User: The target is the transcriptional repressor SmtB homolog: MTEVCKVYEEHLDKILEAQAKIPEEEAVLEAADFFDALGNPTRLKILLALMEAGELCTCDLSAITKLSVSAISHQLRILKDRKIVTYRKDGKNVFYRLDDEHIRGILRTALAHLSEVK

The starting minibinder is: GLTEEEAEDFVQLMEDAVGDDDPDYYLDVLEMMLSRFSREDVRRIYDIVYDEYRKKYGGDLSESARRFFRVVRRFL

Structure prediction before any mutation:
Amino acid sequence: MTEVCKVYEEHLDKILEAQAKIPEEEAVLEAADFFDALGNPTRLKILLALMEAGELCTCDLSAITKLSVSAISHQLRILKDRKIVTYRKDGKNVFYRLDDEHIRGILRTALAHLSEVK
Amino acid sequence: GLTEEEAEDFVQLMEDAVGDDDPDYYLDVLEMMLSRFSREDVRRIYDIVYDEYRKKYGGDLSESARRFFRVVRRFL
């Protein structure tokens, strides 16, 4: 009894500690939605292009992705709504950039990981 | 001139703008697209997109649709 309870208590302690470190359900769902936005090849190409260039106009991104302006604009809206990219209007042009340094850091870390594994 | 692919692009943009709670983003994209066309082509864009709007949504313009077509008219 005592040894079985002690082993069980050790696993229970790990379980409770892990549960305490998982954020609230709403925060987990937001994080999942964020990664879902990144988990698309077209959107990843957009983000990697922006990381390299810093800022690109809609036409540049349309040429890079080979999508129509409306199609690329729709993809960019998805990223914008999740605060992954931001845009500015400059006269006749709409320009896009990564929203902040955290987005750049995530992309950079993922690429570093992939190059090490392969 | 205006190609079929370009006209379809404007129709798709109209559908995105009309279907959105906050169409300002799509209206900024619309201004950018329109700036690449002649006044004559913009007239054709207006007619094509308006006809498609009527087919899908009927005759009355929603607030988002009124804003969309107001932007197009600025380029006529």

Where does it sit?

Advisor: Its first two helices and the loop between them lie against a target helix bearing V69, S70, S73, H74 and R77, and against strands bearing Y87, K89 and Y96. The structures and binding effects are all computed, so they may be mistaken. Each step mutates the template, meaning the best binder so far.

User: What do Q12M and S35T do? Binder Q12, in helix 1, rests on target S70, and S35, in helix 2, on target K92.

Advisor: The modelled interaction stays about level, so the template stands. T35 still meets K92, while M12 only grazes S70. Binder D16 gains a hydrogen bond to target H74, perhaps offsetting that.

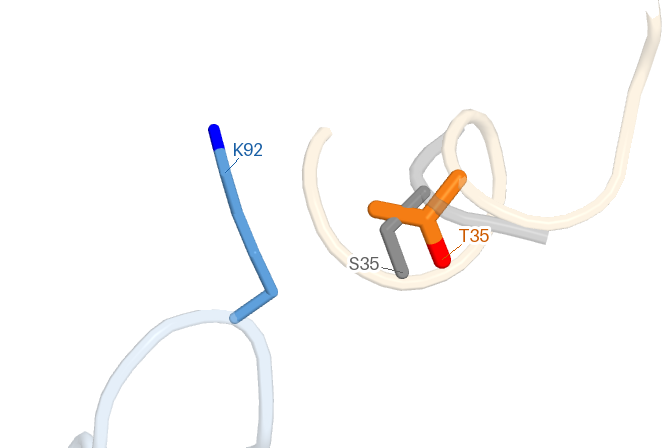
S35T beside target K92, with the old side chain gray, the new one orange and target residues blue. The close-ups each come from a single predicted structure, whose polar contacts are dashed; only those that persist from model to model count as bonds in the text.

User: And Y26A with V29Y, in helix 2? Y26 lies against target R77, and V29 against target S73.

Advisor: That brings a large predicted loss, with no reliable placement of the binder. Removing one ring could leave a gap and adding another could crowd the interface, but this step cannot separate the two.

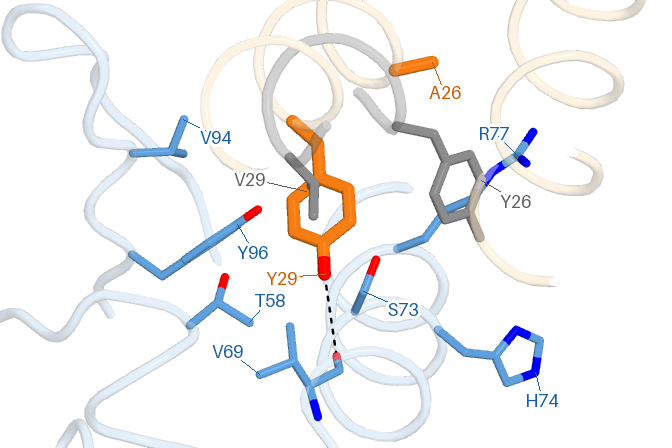
Y26A and V29Y near target S73, H74, R77 and Y96.

User: Take Y25W with S35D. Y25, in helix 2, nestles among target S73, R77, Y87 and Y96, hydrogen bonding to Y96 and the S73 backbone. S35 touches target K92.

Advisor: The modelled interaction gets much weaker, and the binder's position becomes uncertain. Tryptophan is bulkier and lacks tyrosine's hydroxyl, so it may fit poorly, though S35D could contribute.

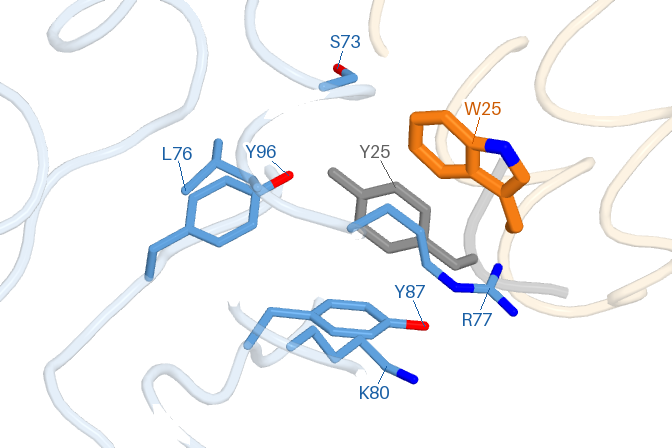
Y25W, overlaid on the earlier pose, among target S73, R77, Y87 and Y96.

User: What about D16Y with R70E? D16, in helix 1, only brushes target S70 and H74. Binder R70, in helix 4, makes no lasting target contact.

Advisor: The predicted gain is large, and both mutations enter the template. Y16 lies against S70 and H74, binder L13 now reaches S70, and E70 still has no stable partner. The ring's broader coverage is the likelier cause, although neither mutation is tested alone.

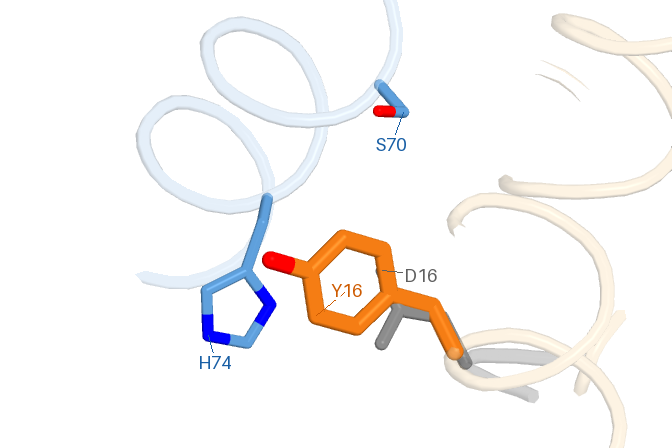
D16Y beside target S70 and H74.

User: Next, Y26L and S35R. Y26 now contacts target H74 and R77 and hydrogen bonds to H74, while S35 still touches target K92.

Advisor: A heavy predicted loss follows, and no dependable pose emerges. Leucine cannot make that hydrogen bond, and arginine would put positive charge near K92. Either could be responsible.

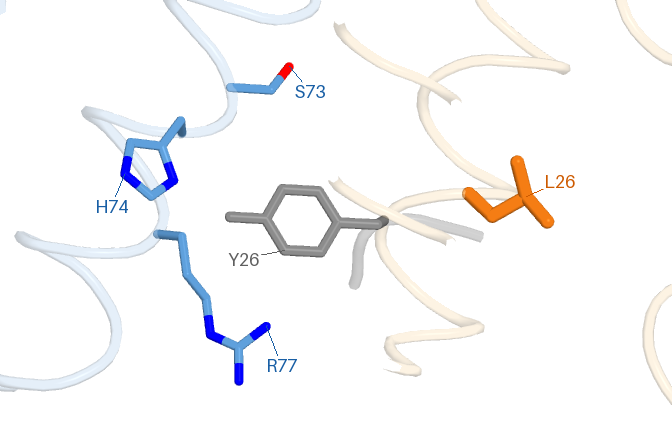
Y26L, overlaid on the earlier pose, near target S73, H74 and R77.

User: How about S35Q with R36P? S35 meets target K92, and its helix 2 neighbour R36 now just skims target C59 and N93.

Advisor: Predicted binding hardly changes, and the template is kept. Q35 maintains the K92 contact, while P36 makes no consistent one. Proline often disrupts helices, but this peripheral position seems to tolerate it.

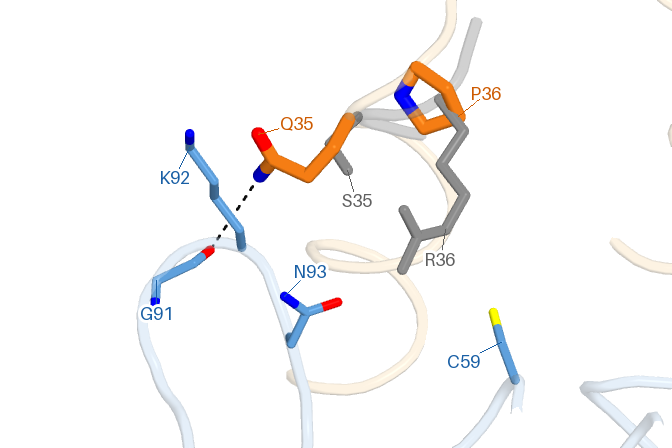
S35Q and R36P near target C59, K92 and N93.

User: Consider D9V and E31K. D9, in helix 1, hydrogen bonds to target S68 and S70 and the backbone of V69 and S70. E31, in helix 2, forms a salt bridge with target K89.

Advisor: Together they make the modelled interaction far weaker. V9 hardly reaches those residues and K31 loses its partner, despite a new hydrogen bond from binder Q12 to S70. Valine cannot replace the carboxylate's bonds, and lysine may repel K89, so both are suspects.

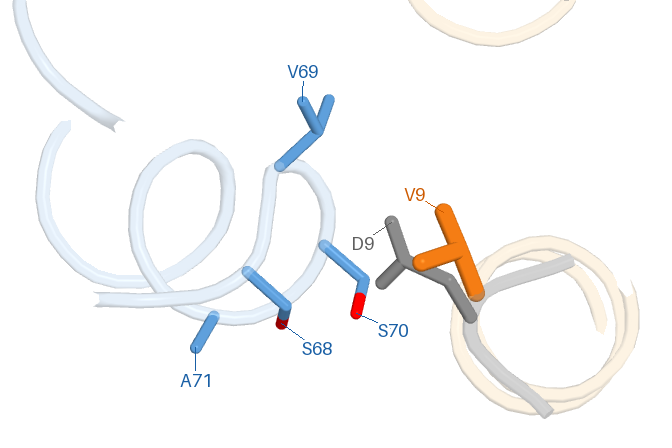
D9V beside target S68, V69 and S70.

User: What does Y16F do? Y16 covers target S70 and H74.

Advisor: There is no clear predicted change, so Y16 stays. Phenylalanine keeps both contacts, suggesting that the ring matters more here than the hydroxyl.

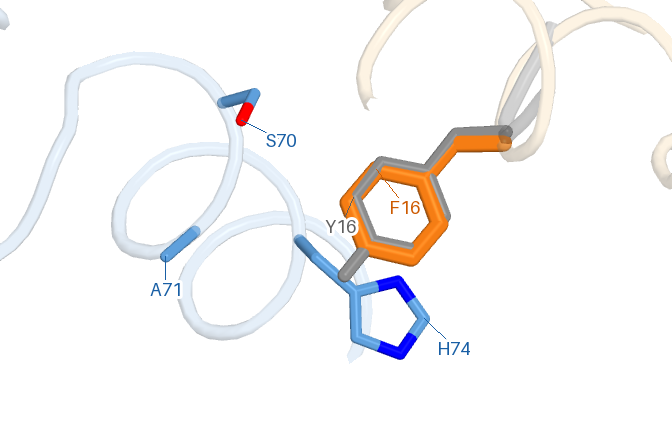
Y16F beside target S70 and H74.

User: And E31Y, at the glutamate that pairs with target K89?

Advisor: The modelled interaction holds roughly steady, and the template keeps E31. Y31 gives up the salt bridge and only brushes target G91. That bridge looks dispensable, perhaps because binder D28 also pairs with K89.

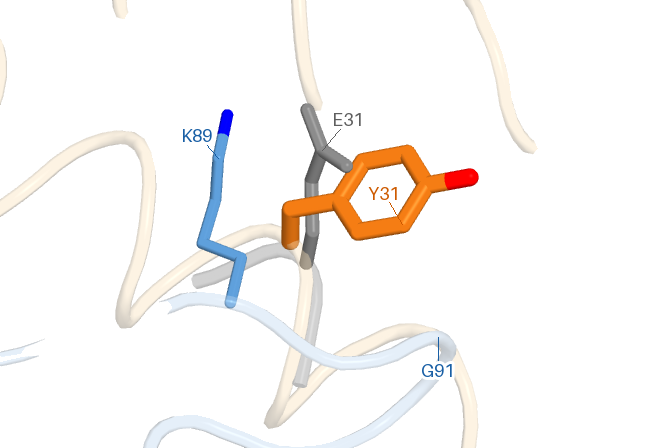
E31Y near target K89 and G91.

User: What about V29Y alone? V29 sits against target S73.

Advisor: It gives a large predicted loss. Y29 reaches target T58, S73 and Y96 and hydrogen bonds to Y96, and other contacts appear nearby. However, binder D9, Y25 and D28 lose their packing against target S70, Y96 and Y87 respectively. The bigger ring probably nudges these neighbours out of place.

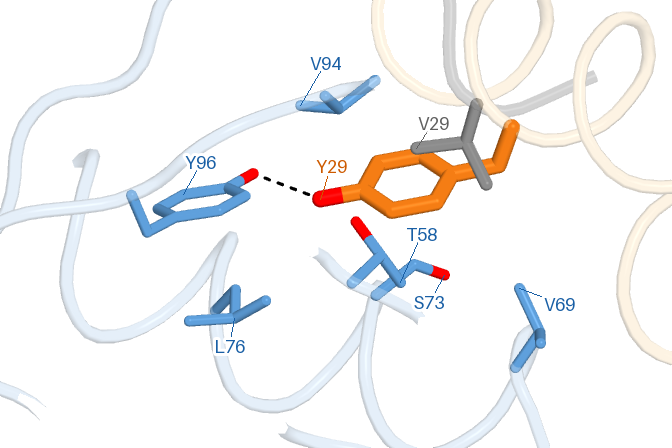
V29Y among target T58, S73 and Y96.

User: Take Y25L with Y26F. Y25 has its contacts around target S73 and Y96 and now touches K80 too. Y26 lies on target H74 and R77, hydrogen bonding to H74.

Advisor: The modelled interaction weakens sharply, leaving no trustworthy pose. Both hydroxyls disappear, along with one ring, so lost hydrogen bonds and poorer filling are plausible causes. Neither mutation can be singled out.

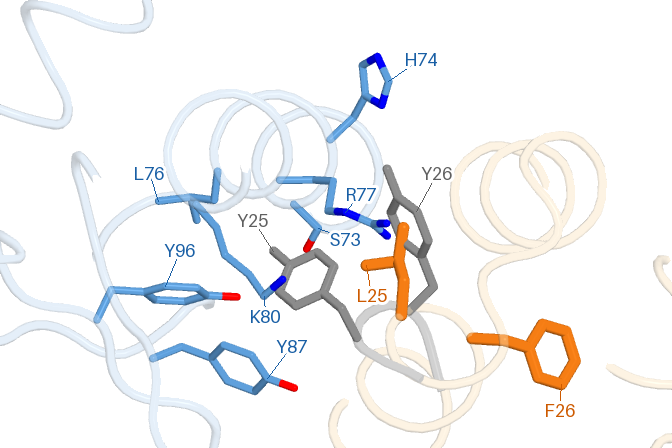
Y25L and Y26F, overlaid on the earlier pose, near target S73, H74, R77 and Y96.

User: What happens with D9Y? D9 makes that hydrogen bond network with target S68, V69 and S70.

Advisor: The predicted loss is severe, and the binder has no convincing placement. A small carboxylate suits the serine hydroxyls and exposed backbone at the start of the target helix. Tyrosine, like valine, probably cannot reproduce that fit.

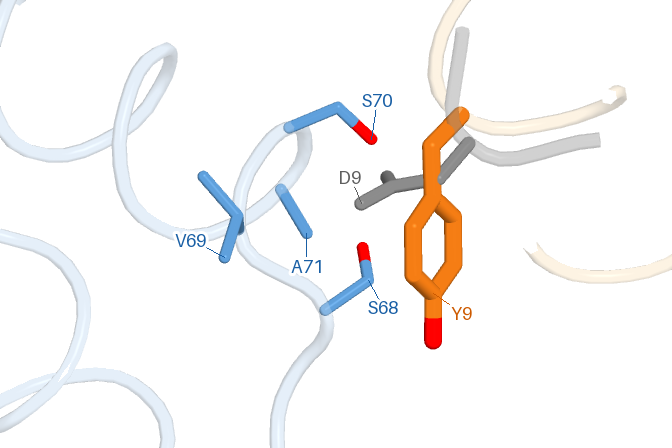
D9Y near target S68, V69 and S70.

User: And Y26R? Y26 rests on target H74 and R77, with its hydrogen bond to H74.

Advisor: The modelled interaction becomes much weaker. R26 still hydrogen bonds to H74, but puts positive charge close to R77. Repulsion and lost ring packing likely both hurt. Alanine and leucine also lack the ring, though they come with other mutations.

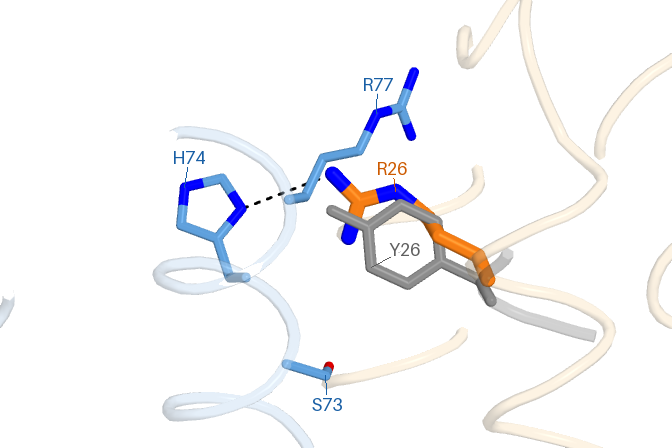
Y26R near target S73, H74 and R77.

User: How does L13F fare? L13, in helix 1, touches target S70.

Advisor: The modelled interaction gets stronger, and F13 joins the template. It spans target S70 and S73. Binder Y26 now meets S73 too, while V29 loses that contact. The ring probably covers these small serines more fully than leucine does.

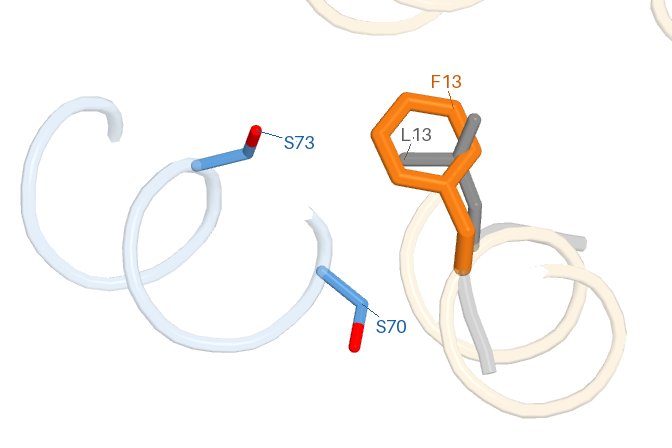
L13F beside target S70 and S73.

User: What about D22E? This loop residue hydrogen bonds to target R77 through its backbone.

Advisor: The prediction is essentially unchanged, so D22 remains. E22 makes the same backbone bond, which presumably explains why the extra length matters little.

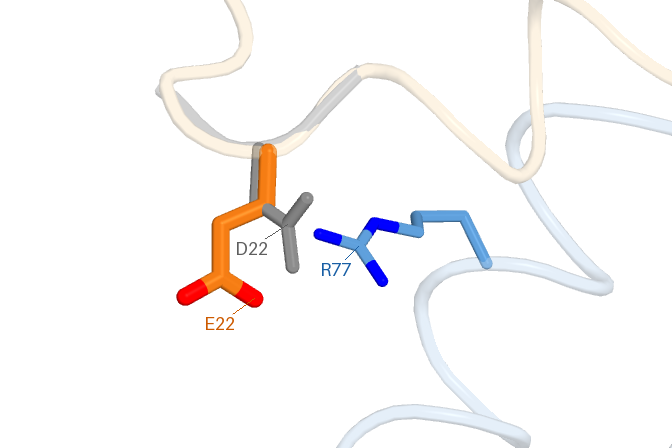
D22E beside target R77.

User: And D20W? D20, in the same loop, forms a salt bridge with target R77.

Advisor: The result is a large predicted loss. W20 lies against target H74 and R77, but that added surface apparently cannot make up for the missing charge pair.

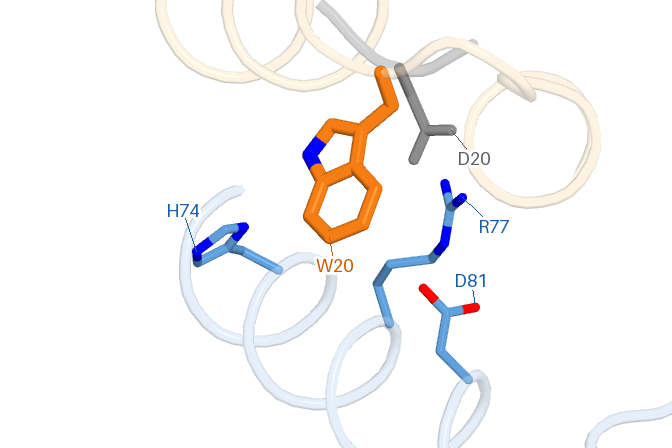
D20W near target H74, R77 and D81.

User: Which design comes out best?

Advisor: The one carrying L13F, D16Y and R70E. Its modelled interaction is far stronger than the starting binder's, and its interface is predicted with confidence.

Its sequence is: GLTEEEAEDFVQFMEYAVGDDDPDYYLDVLEMMLSRFSREDVRRIYDIVYDEYRKKYGGDLSESARRFFEVVRRFL

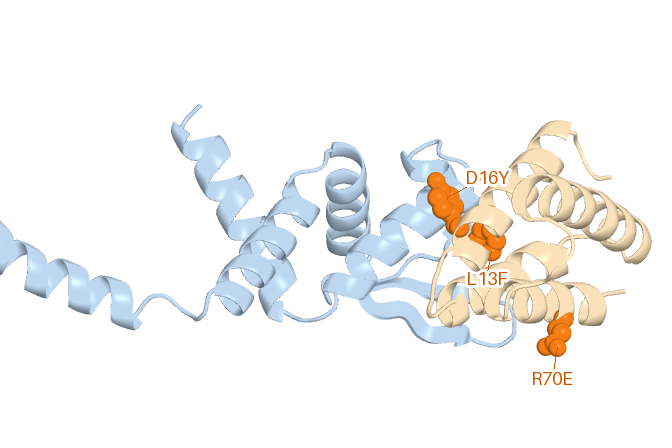
The final complex, with the target pale blue, the binder pale orange and the side chains that differ from the start as orange spheres.

User: So what does this target want from a binder?

Advisor: The predictions favor aspartate at binder position 9, hydrogen bonding with target S68 to S70, and at 20, pairing with target R77. They favor aromatic rings along the target helix: phenylalanine at 13, tyrosine or phenylalanine at 16, and tyrosine at 26. Y25, between that helix and the strands, also looks worth keeping, though it is only ever changed alongside another residue. Binder D28, M32 and M33 add contacts but go untested.

Positions 12, 22, 31, 35 and 36 each accept at least one substitution with little predicted effect. The predictions argue against positive charge at 26 beside target R77, a bulky ring at 29, and trading either D9 or D20 for an aromatic side chain.